Mutational Analysis of a Nanobody Designed Against Ribosome-Binding Factor A

The target was ribosome-binding factor A from Lentisphaerota, possibly a single domain of it: MAFAPDRIARVNEILKREIAAILEKENISRENTLISITKVQCSSCLKNATVYVSVYGGGPDAEDEVIQLLESKRALIQKRIAKTIVLKYTPVLRFTADRNLEEGDRVLNILRELEEEK

The starting binder was a 118-residue nanobody (VHH): QVKLEESGGGLVQAGGSLRLSCAASGSTSSIDAMGWFRQAPGKEREFVADIVWKTNRTYYADSVKGRFTIYRDNYKNTVYLQMNSLKPEDTAVYYCNADDFDRDLDYWGQGTQVTVSS

Computed backbone of the complex, before any changes:
Amino acid sequence: MAFAPDRIARVNEILKREIAAILEKENISRENTLISITKVQCSSCLKNATVYVSVYGGGPDAEDEVIQLLESKRALIQKRIAKTIVLKYTPVLRFTADRNLEEGDRVLNILRELEEEK
Amino acid sequence: QVKLEESGGGLVQAGGSLRLSCAASGSTSSIDAMGWFRQAPGKEREFVADIVWKTNRTYYADSVKGRFTIYRDNYKNTVYLQMNSLKPEDTAVYYCNADDFDRDLDYWGQGTQVTVSS
Repeated sequence: MAFAPDRIARVNEILKREIAAILEKENISRENTLISITKVQCSSCLKNATVYVSVYGGGPDAEDEVIQLLESKRALIQKRIAKTIVLKYTPVLRFTADRNLEEGDRVLNILRELEEEK
Repeated sequence: QVKLEESGGGLVQAGGSLRLSCAASGSTSSIDAMGWFRQAPGKEREFVADIVWKTNRTYYADSVKGRFTIYRDNYKNTVYLQMNSLKPEDTAVYYCNADDFDRDLDYWGQGTQVTVSS
């Protein structure tokens, strides 16, 4: 079953915030590296979701290593999502690097906002 | 059957504030989330903010985060959107939406115009 675009947009934003919170709570990180969830795109049936990840710092291998780390933690992340989200089904997650230049500017704005909240 | 009634829109100068209200009536016990979408002329309707009833957690589009606050009256089926630091880019018709995840049904208000002059 395909859902209306507005419902998909709602779920995308829920997942974006909740996945970021799970990474922080479960201490899923890499030394000297900033990992940010920049976008989530669910399939029209809400059974699958692509999670776009921006990686800052950590050297030339950081991006690939972060993606591998997140994929190794997929089952844990999905289990935590199922506990915290009221959705009928937990989508299967895929993690991919976000290489859009516009998204890079968004990451910089997020860093500035975090500094202001302190 | 759920009916949504919006209020609070209007004309405001940039930097100003407005508060939108949305009251739900009818068969409201199955509503899982309520929130706001907006549509500027010639653009697709976009997600603005949401609150999930069971968890009381809130979610925001990046473009409004830090400026808009969604909250509810715990004893009513009413949600509010406090909009601060308004920009001309916030000009749109704002639609309240209530979602029943189990029945795959959502409900829309008629919309309320928000116009931000520079």

The site comprised a largely charged helical stretch of the target from D6 to E18, the helical residue T84, and the loop residues F3, L46 and I85 to K88. Numbering is sequential along each chain and follows no antibody scheme. All structures and binding effects here were predicted, not measured. Each trial mutated the current lead, initially the starting binder, and was compared with it.

Trial 1. Y59M, in CDR2, was predicted to weaken binding greatly. The tyrosine had packed against target I14, R17 and E18 and hydrogen-bonded to E18. Methionine has neither ring nor hydroxyl, which may explain why the variant could not be placed confidently on the target.

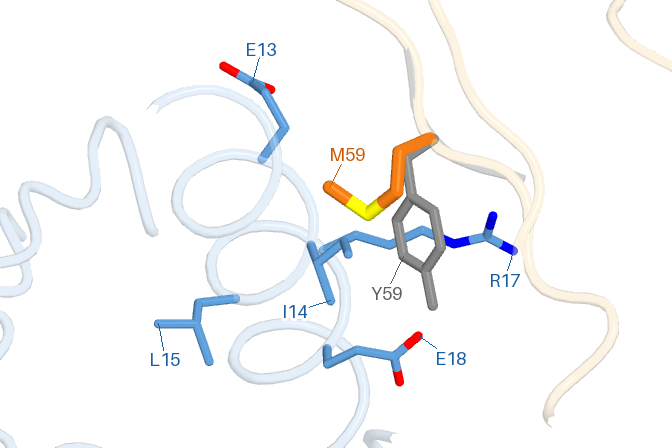
Y59M overlaid on the earlier pose near target I14, R17 and E18, with the old side chain gray, the new one orange and target residues blue. These views use one predicted model apiece and draw its polar contacts as dashes; the description keeps to bonds found in a majority of the models.

Trial 2. With T55Y in CDR2 and D99F in CDR3, predicted affinity was far lower. T55 had only grazed target T84, whereas D99 had formed salt bridges with target R7 and R10. No reliable pose emerged. Losing the acid was a plausible cause, although the mutations were not separated.

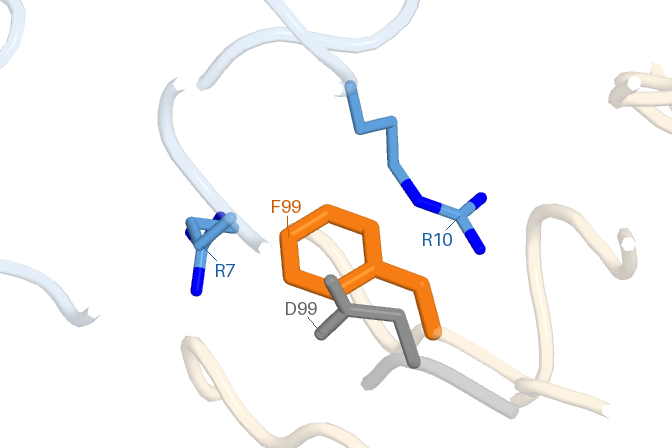
D99F beside target R7 and R10.

Trial 3. The CDR2 pair K54S and T58S gave much weaker predicted binding. K54 had rested against target V86, which a short serine might not reach, while T58 had no persistent contact. The variant's placement was too uncertain to show new contacts.

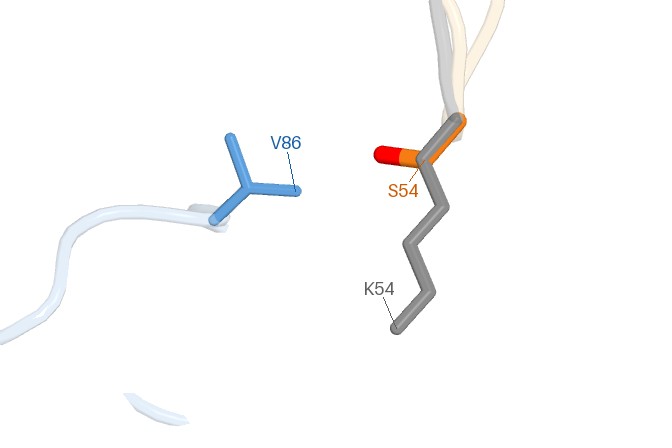
K54S overlaid on the earlier pose near target V86.

Trial 4. F101M and D104N, both in CDR3, lowered predicted affinity sharply. F101 had packed against target R10, V86 and L87, and D104 had lain against target F3 and paired with R7. A ring and a negative charge were removed together, and either loss could have left the pose unresolved.

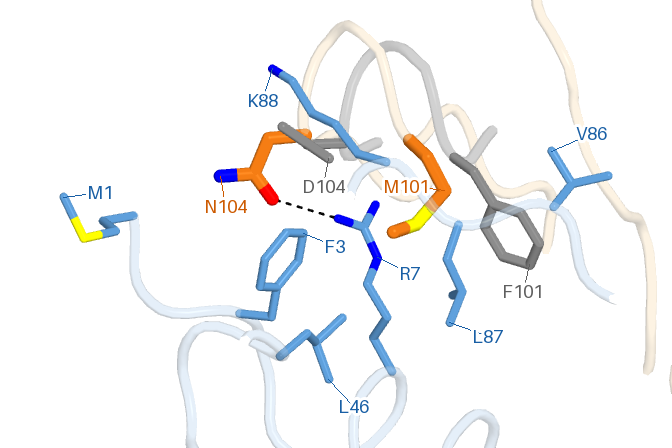
F101M and D104N among target F3, R7, V86 and L87.

Trial 5. Combining R57W in CDR2 with D99Q in CDR3 was predicted to weaken binding severely. Neither replacement could preserve the original salt bridges, from R57 to target E18 and from D99 to target R7 and R10. This probably contributed to the lack of a dependable pose.

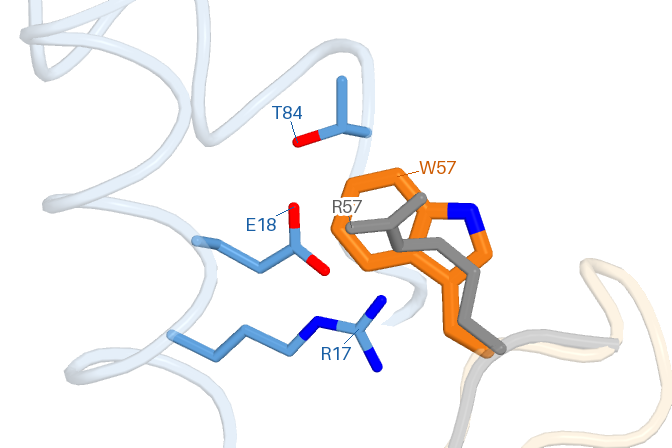
R57W overlaid on the earlier pose near target R17 and E18.

Trial 6. T58S alone, in CDR2, left predicted binding essentially unchanged. The serine gained a backbone hydrogen bond to target R17 without evident benefit, and it was not carried forward. Its neutrality suggested that the loss in trial 3 came from K54S, alone or in combination.

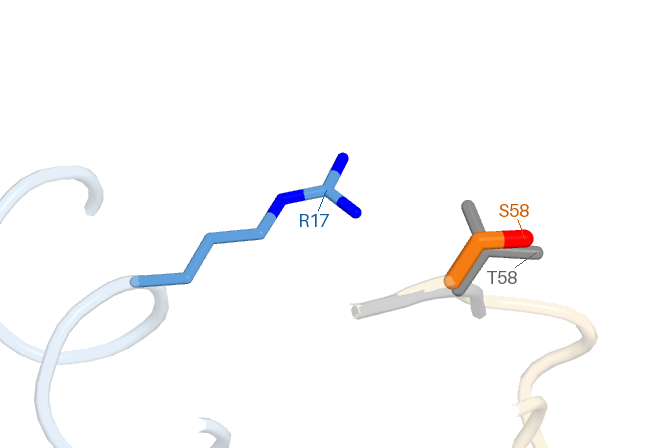
T58S beside target R17.

Trial 7. Predicted affinity was much lower with R57H in CDR2 and D102Q in CDR3. Histidine, shorter and usually uncharged, would be a poor substitute for the arginine paired with target E18. D102 had merely brushed target K88. Without a trustworthy pose or separate variants, neither mutation could be singled out.

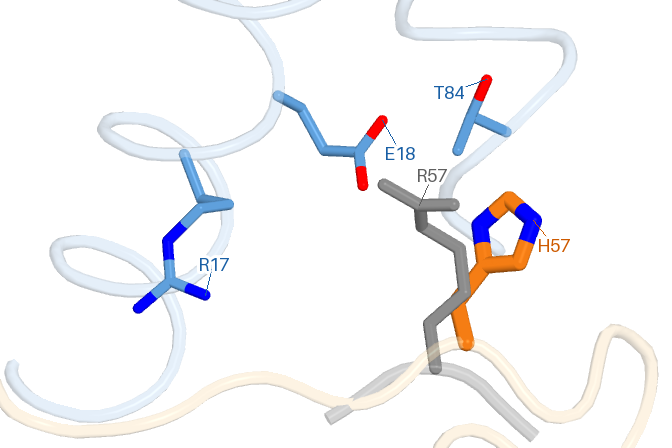
R57H near target R17 and E18.

Trial 8. Y59L, in CDR2, made predicted binding far weaker, and no convincing complex was obtained. Like methionine, leucine is hydrophobic but lacks the tyrosine's flat face and its hydrogen bond to target E18. Hydrophobicity alone was apparently insufficient against target I14, R17 and E18.

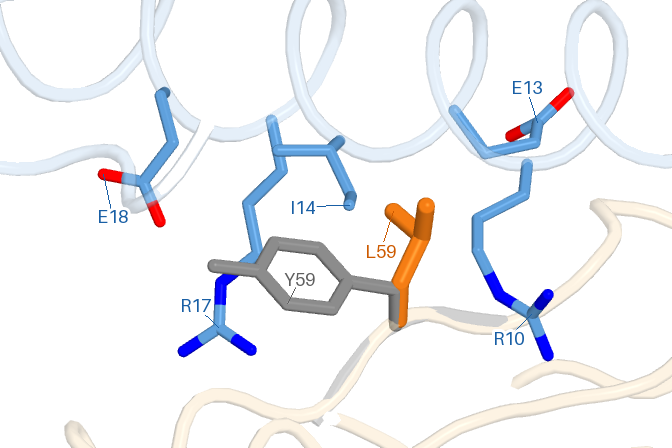
Y59L overlaid on the earlier pose near target I14, R17 and E18.

Trial 9. The CDR1 mutations A33W and G35E were predicted to weaken binding drastically. Both original residues had made only marginal contact with target R10. Although glutamate might complement that arginine, enlarging both positions may have crowded it. The pose was too doubtful to confirm this.

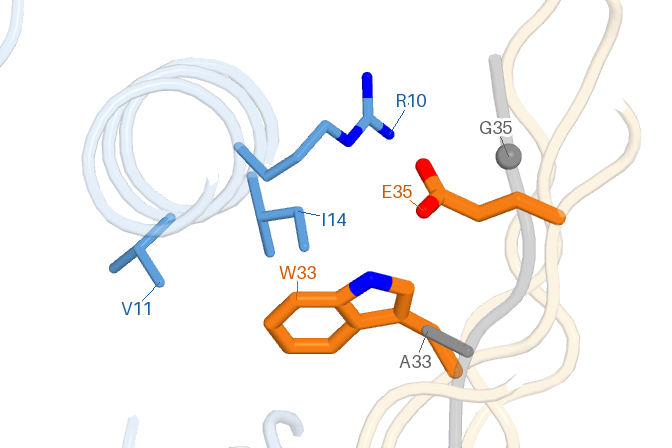
A33W and G35E near target R10, V11 and I14.

Trial 10. When K54Y in CDR2 was paired with N97T in CDR3, predicted affinity fell steeply. K54 had packed on target V86, and N97 had hydrogen-bonded to target R10. The shorter threonine might have missed that bond, but the variant could not be positioned reliably and the cause remained open.

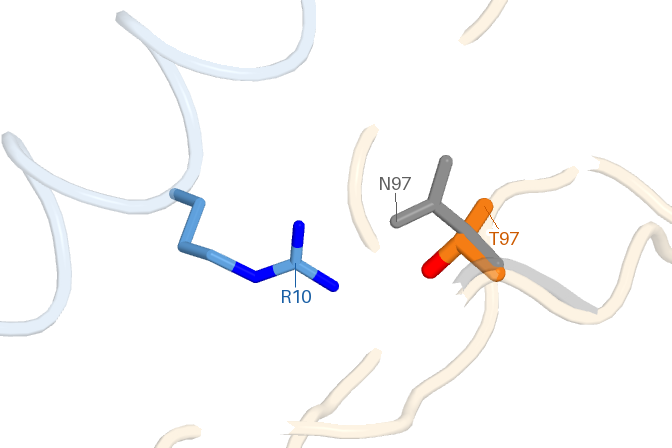
N97T overlaid on the earlier pose near target R10.

Trial 11. K54R in CDR2, together with L105Y in CDR3, gave substantially weaker predicted binding and no settled pose. Arginine kept the charge of the lysine beside target V86, and L105 had scarcely touched target R7. These contacts did not explain so large a loss.

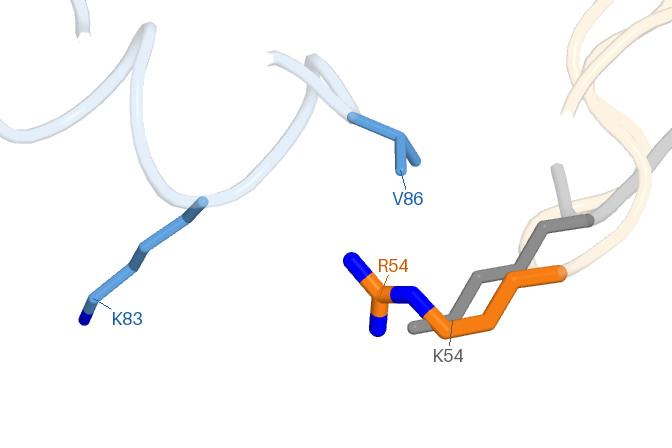
K54R near target K83 and V86.

Trial 12. For V52I and Y59F, both in CDR2, predicted affinity was far lower and the placement uncertain. Isoleucine added a little bulk where valine had met target V86. Phenylalanine kept the ring at position 59 but could not hydrogen-bond to target E18. Every replacement of Y59 had lacked the hydroxyl, suggesting that it mattered, although V52I may have contributed here.

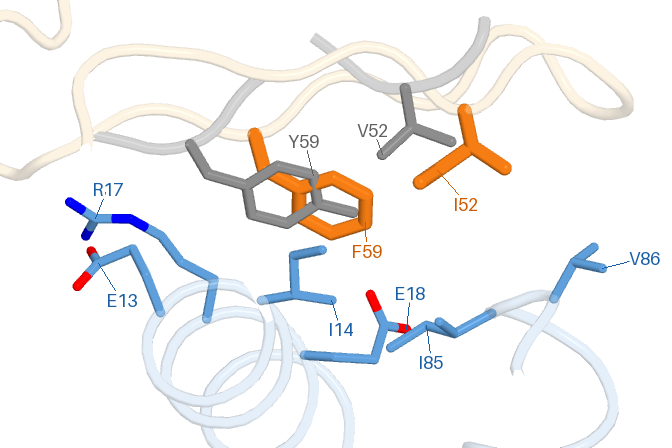
Y59F and V52I near target I14, R17, E18 and V86.

Trial 13. D50Y in CDR2 and L105R in CDR3 were together predicted to weaken binding greatly. The first removed the acid paired with target R10, and the second put a positive charge where leucine had skimmed target R7. Both plausibly clashed with this basic patch, though no reliable pose was available to show it.

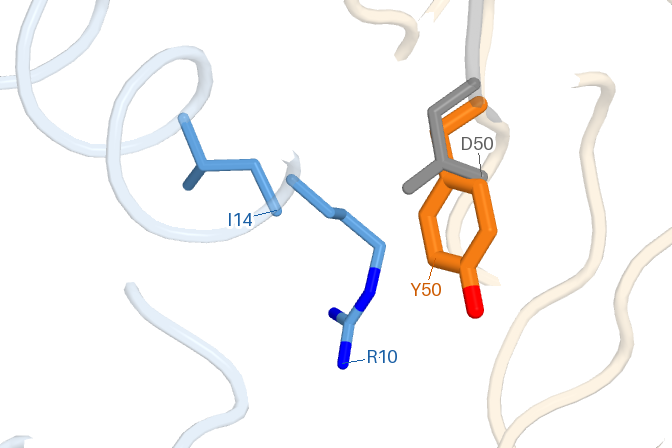
D50Y near target R10 and I14.

Trial 14. A33Y, in CDR1, was predicted to strengthen binding. Where alanine had hardly reached target R10, tyrosine packed against target R10, I14 and V86 and hydrogen-bonded to the V86 backbone. Binder D32 now met V86 while binder K54 left it, and binder F101 gained contact with target R7 and V11. The tyrosine appeared to bridge helix and loop, so the loss in trial 9 may have reflected tryptophan's different shape or G35E. This variant became the current lead.

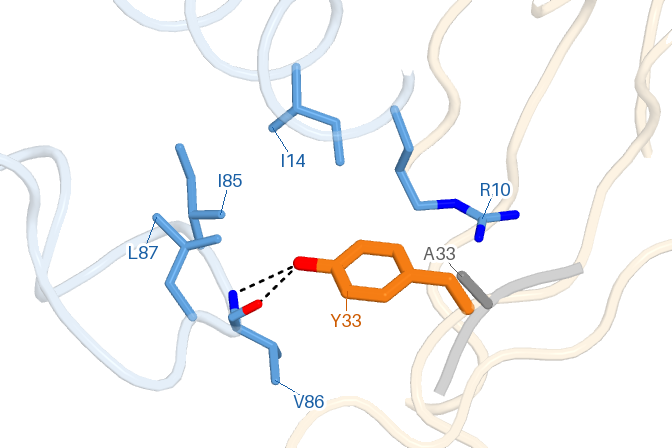
A33Y among target R10, I14 and V86.

Trial 15. Adding D32K in CDR1 and R57W in CDR2 lowered predicted affinity markedly and left the pose unresolved. D32K reversed the charge of a residue touching target V86, while R57W gave up the salt bridge to target E18. Every R57 replacement had accompanied a large loss, though always alongside another mutation.

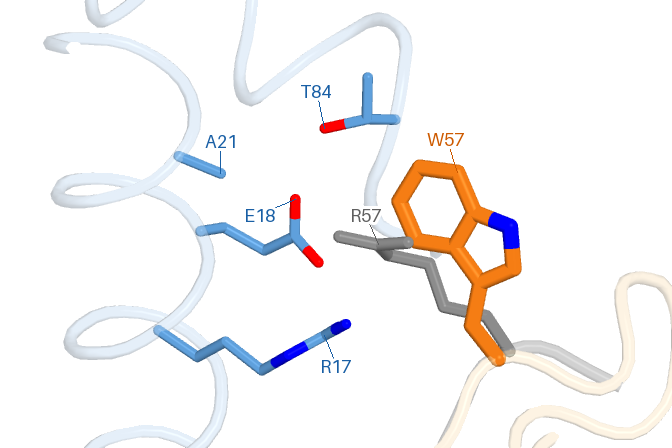
R57W near target R17 and E18.

Trial 16. With D32N and M34T, both in CDR1, predicted binding was stronger. N32 packed on target V86 as the aspartate had, and T34, like the methionine, only grazed target R10, so the contacts did not explain the gain. A neutral amide may have suited the nonpolar valine better, but neither mutation was tested alone. Both were retained in the current lead.

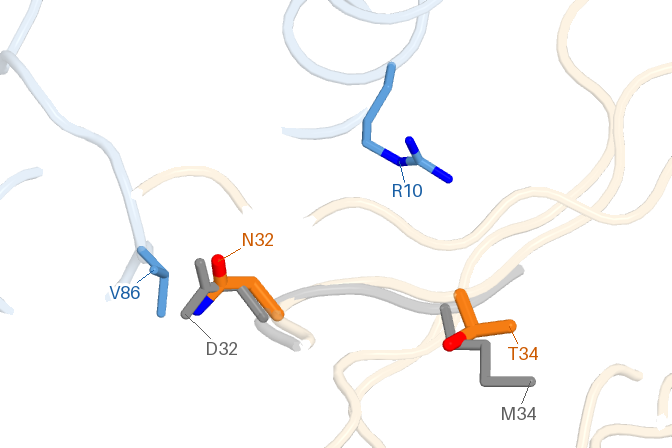
D32N and M34T near target V86 and R10.

Trial 17. D50E in CDR2, combined with D102Q in CDR3, gave much lower predicted affinity and no credible pose. Glutamate preserved the charge facing target R10, but its extra length may have disturbed the salt bridge. D102Q, which removed an acid at the fringe of target K88, had also been present in trial 7 and could have been responsible.

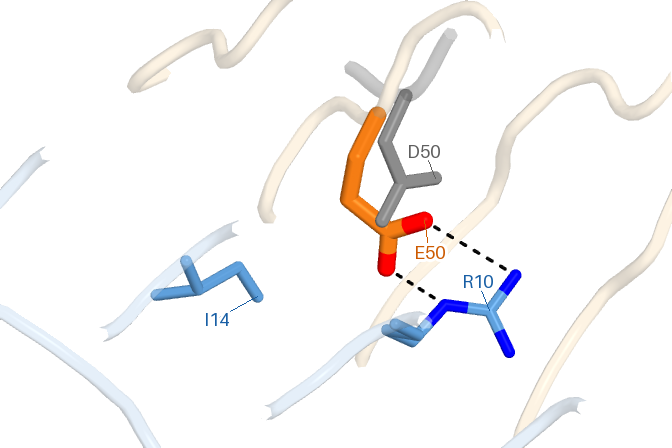
D50E near target R10 and I14.

Trial 18. Predicted affinity was higher with V52L in CDR2 and D102P in CDR3. V52 had by then lost steady contact with the target, and D102 had only brushed target K88. Both replacements packed on target V86, while binder N97 and D104 gained backbone hydrogen bonds to target R10 and R7, respectively. Better nonpolar coverage of V86 or a stiffer CDR3 may have helped, but the contributions were not separable. Both mutations were kept.

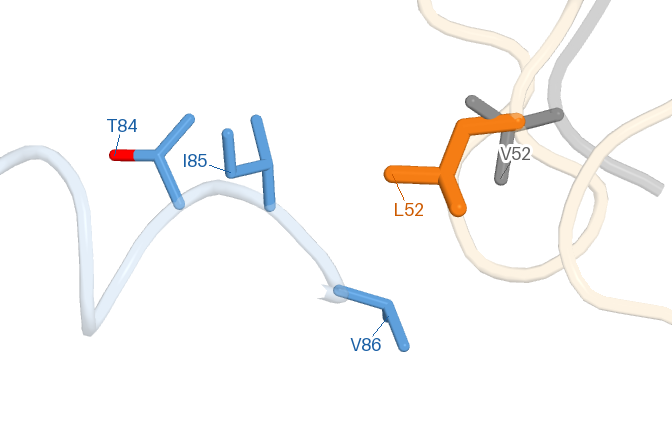
V52L beside target T84, I85 and V86.

The best design overall carried D32N, A33Y, M34T, V52L and D102P. Its interface was modelled with confidence, and its predicted binding was far stronger than that of the starting binder.

Final sequence: QVKLEESGGGLVQAGGSLRLSCAASGSTSSINYTGWFRQAPGKEREFVADILWKTNRTYYADSVKGRFTIYRDNYKNTVYLQMNSLKPEDTAVYYCNADDFPRDLDYWGQGTQVTVSS

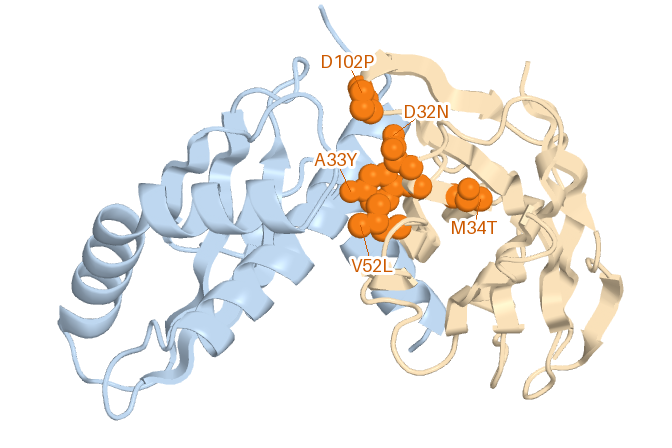
The final complex, with the target pale blue, the binder pale orange and side chains that differ from the start shown as orange spheres.

Against this target, the predictions favored complementary charges along the helix. Binder D50, D99 and D104 supplied short acidic side chains to target R7 and R10, supported by hydrogen bonds from binder N97, and D104 also paired with target K88 in the final model. Binder R57 supplied a long basic side chain to target E18. In the framework, which was never mutated, R45 and D62 paired with target D6 and K16, while F37, F47 and W108 packed against the helix.

The predictions also favored tyrosines able both to pack and to hydrogen-bond: binder Y59 at target I14, R17 and E18, and binder Y33 between target I14 and V86. Uncharged side chains gathered around V86, namely binder N32, L52 and P102, with the aromatic binder F101 against target V11 and L87. The clearest change to avoid was an aliphatic replacement for Y59. On the weaker evidence of paired mutations, the predictions also disfavored removing the salt-bridging charges, lengthening D50, replacing K54, N97, F101 or L105, and enlarging binder positions 33 and 35 together.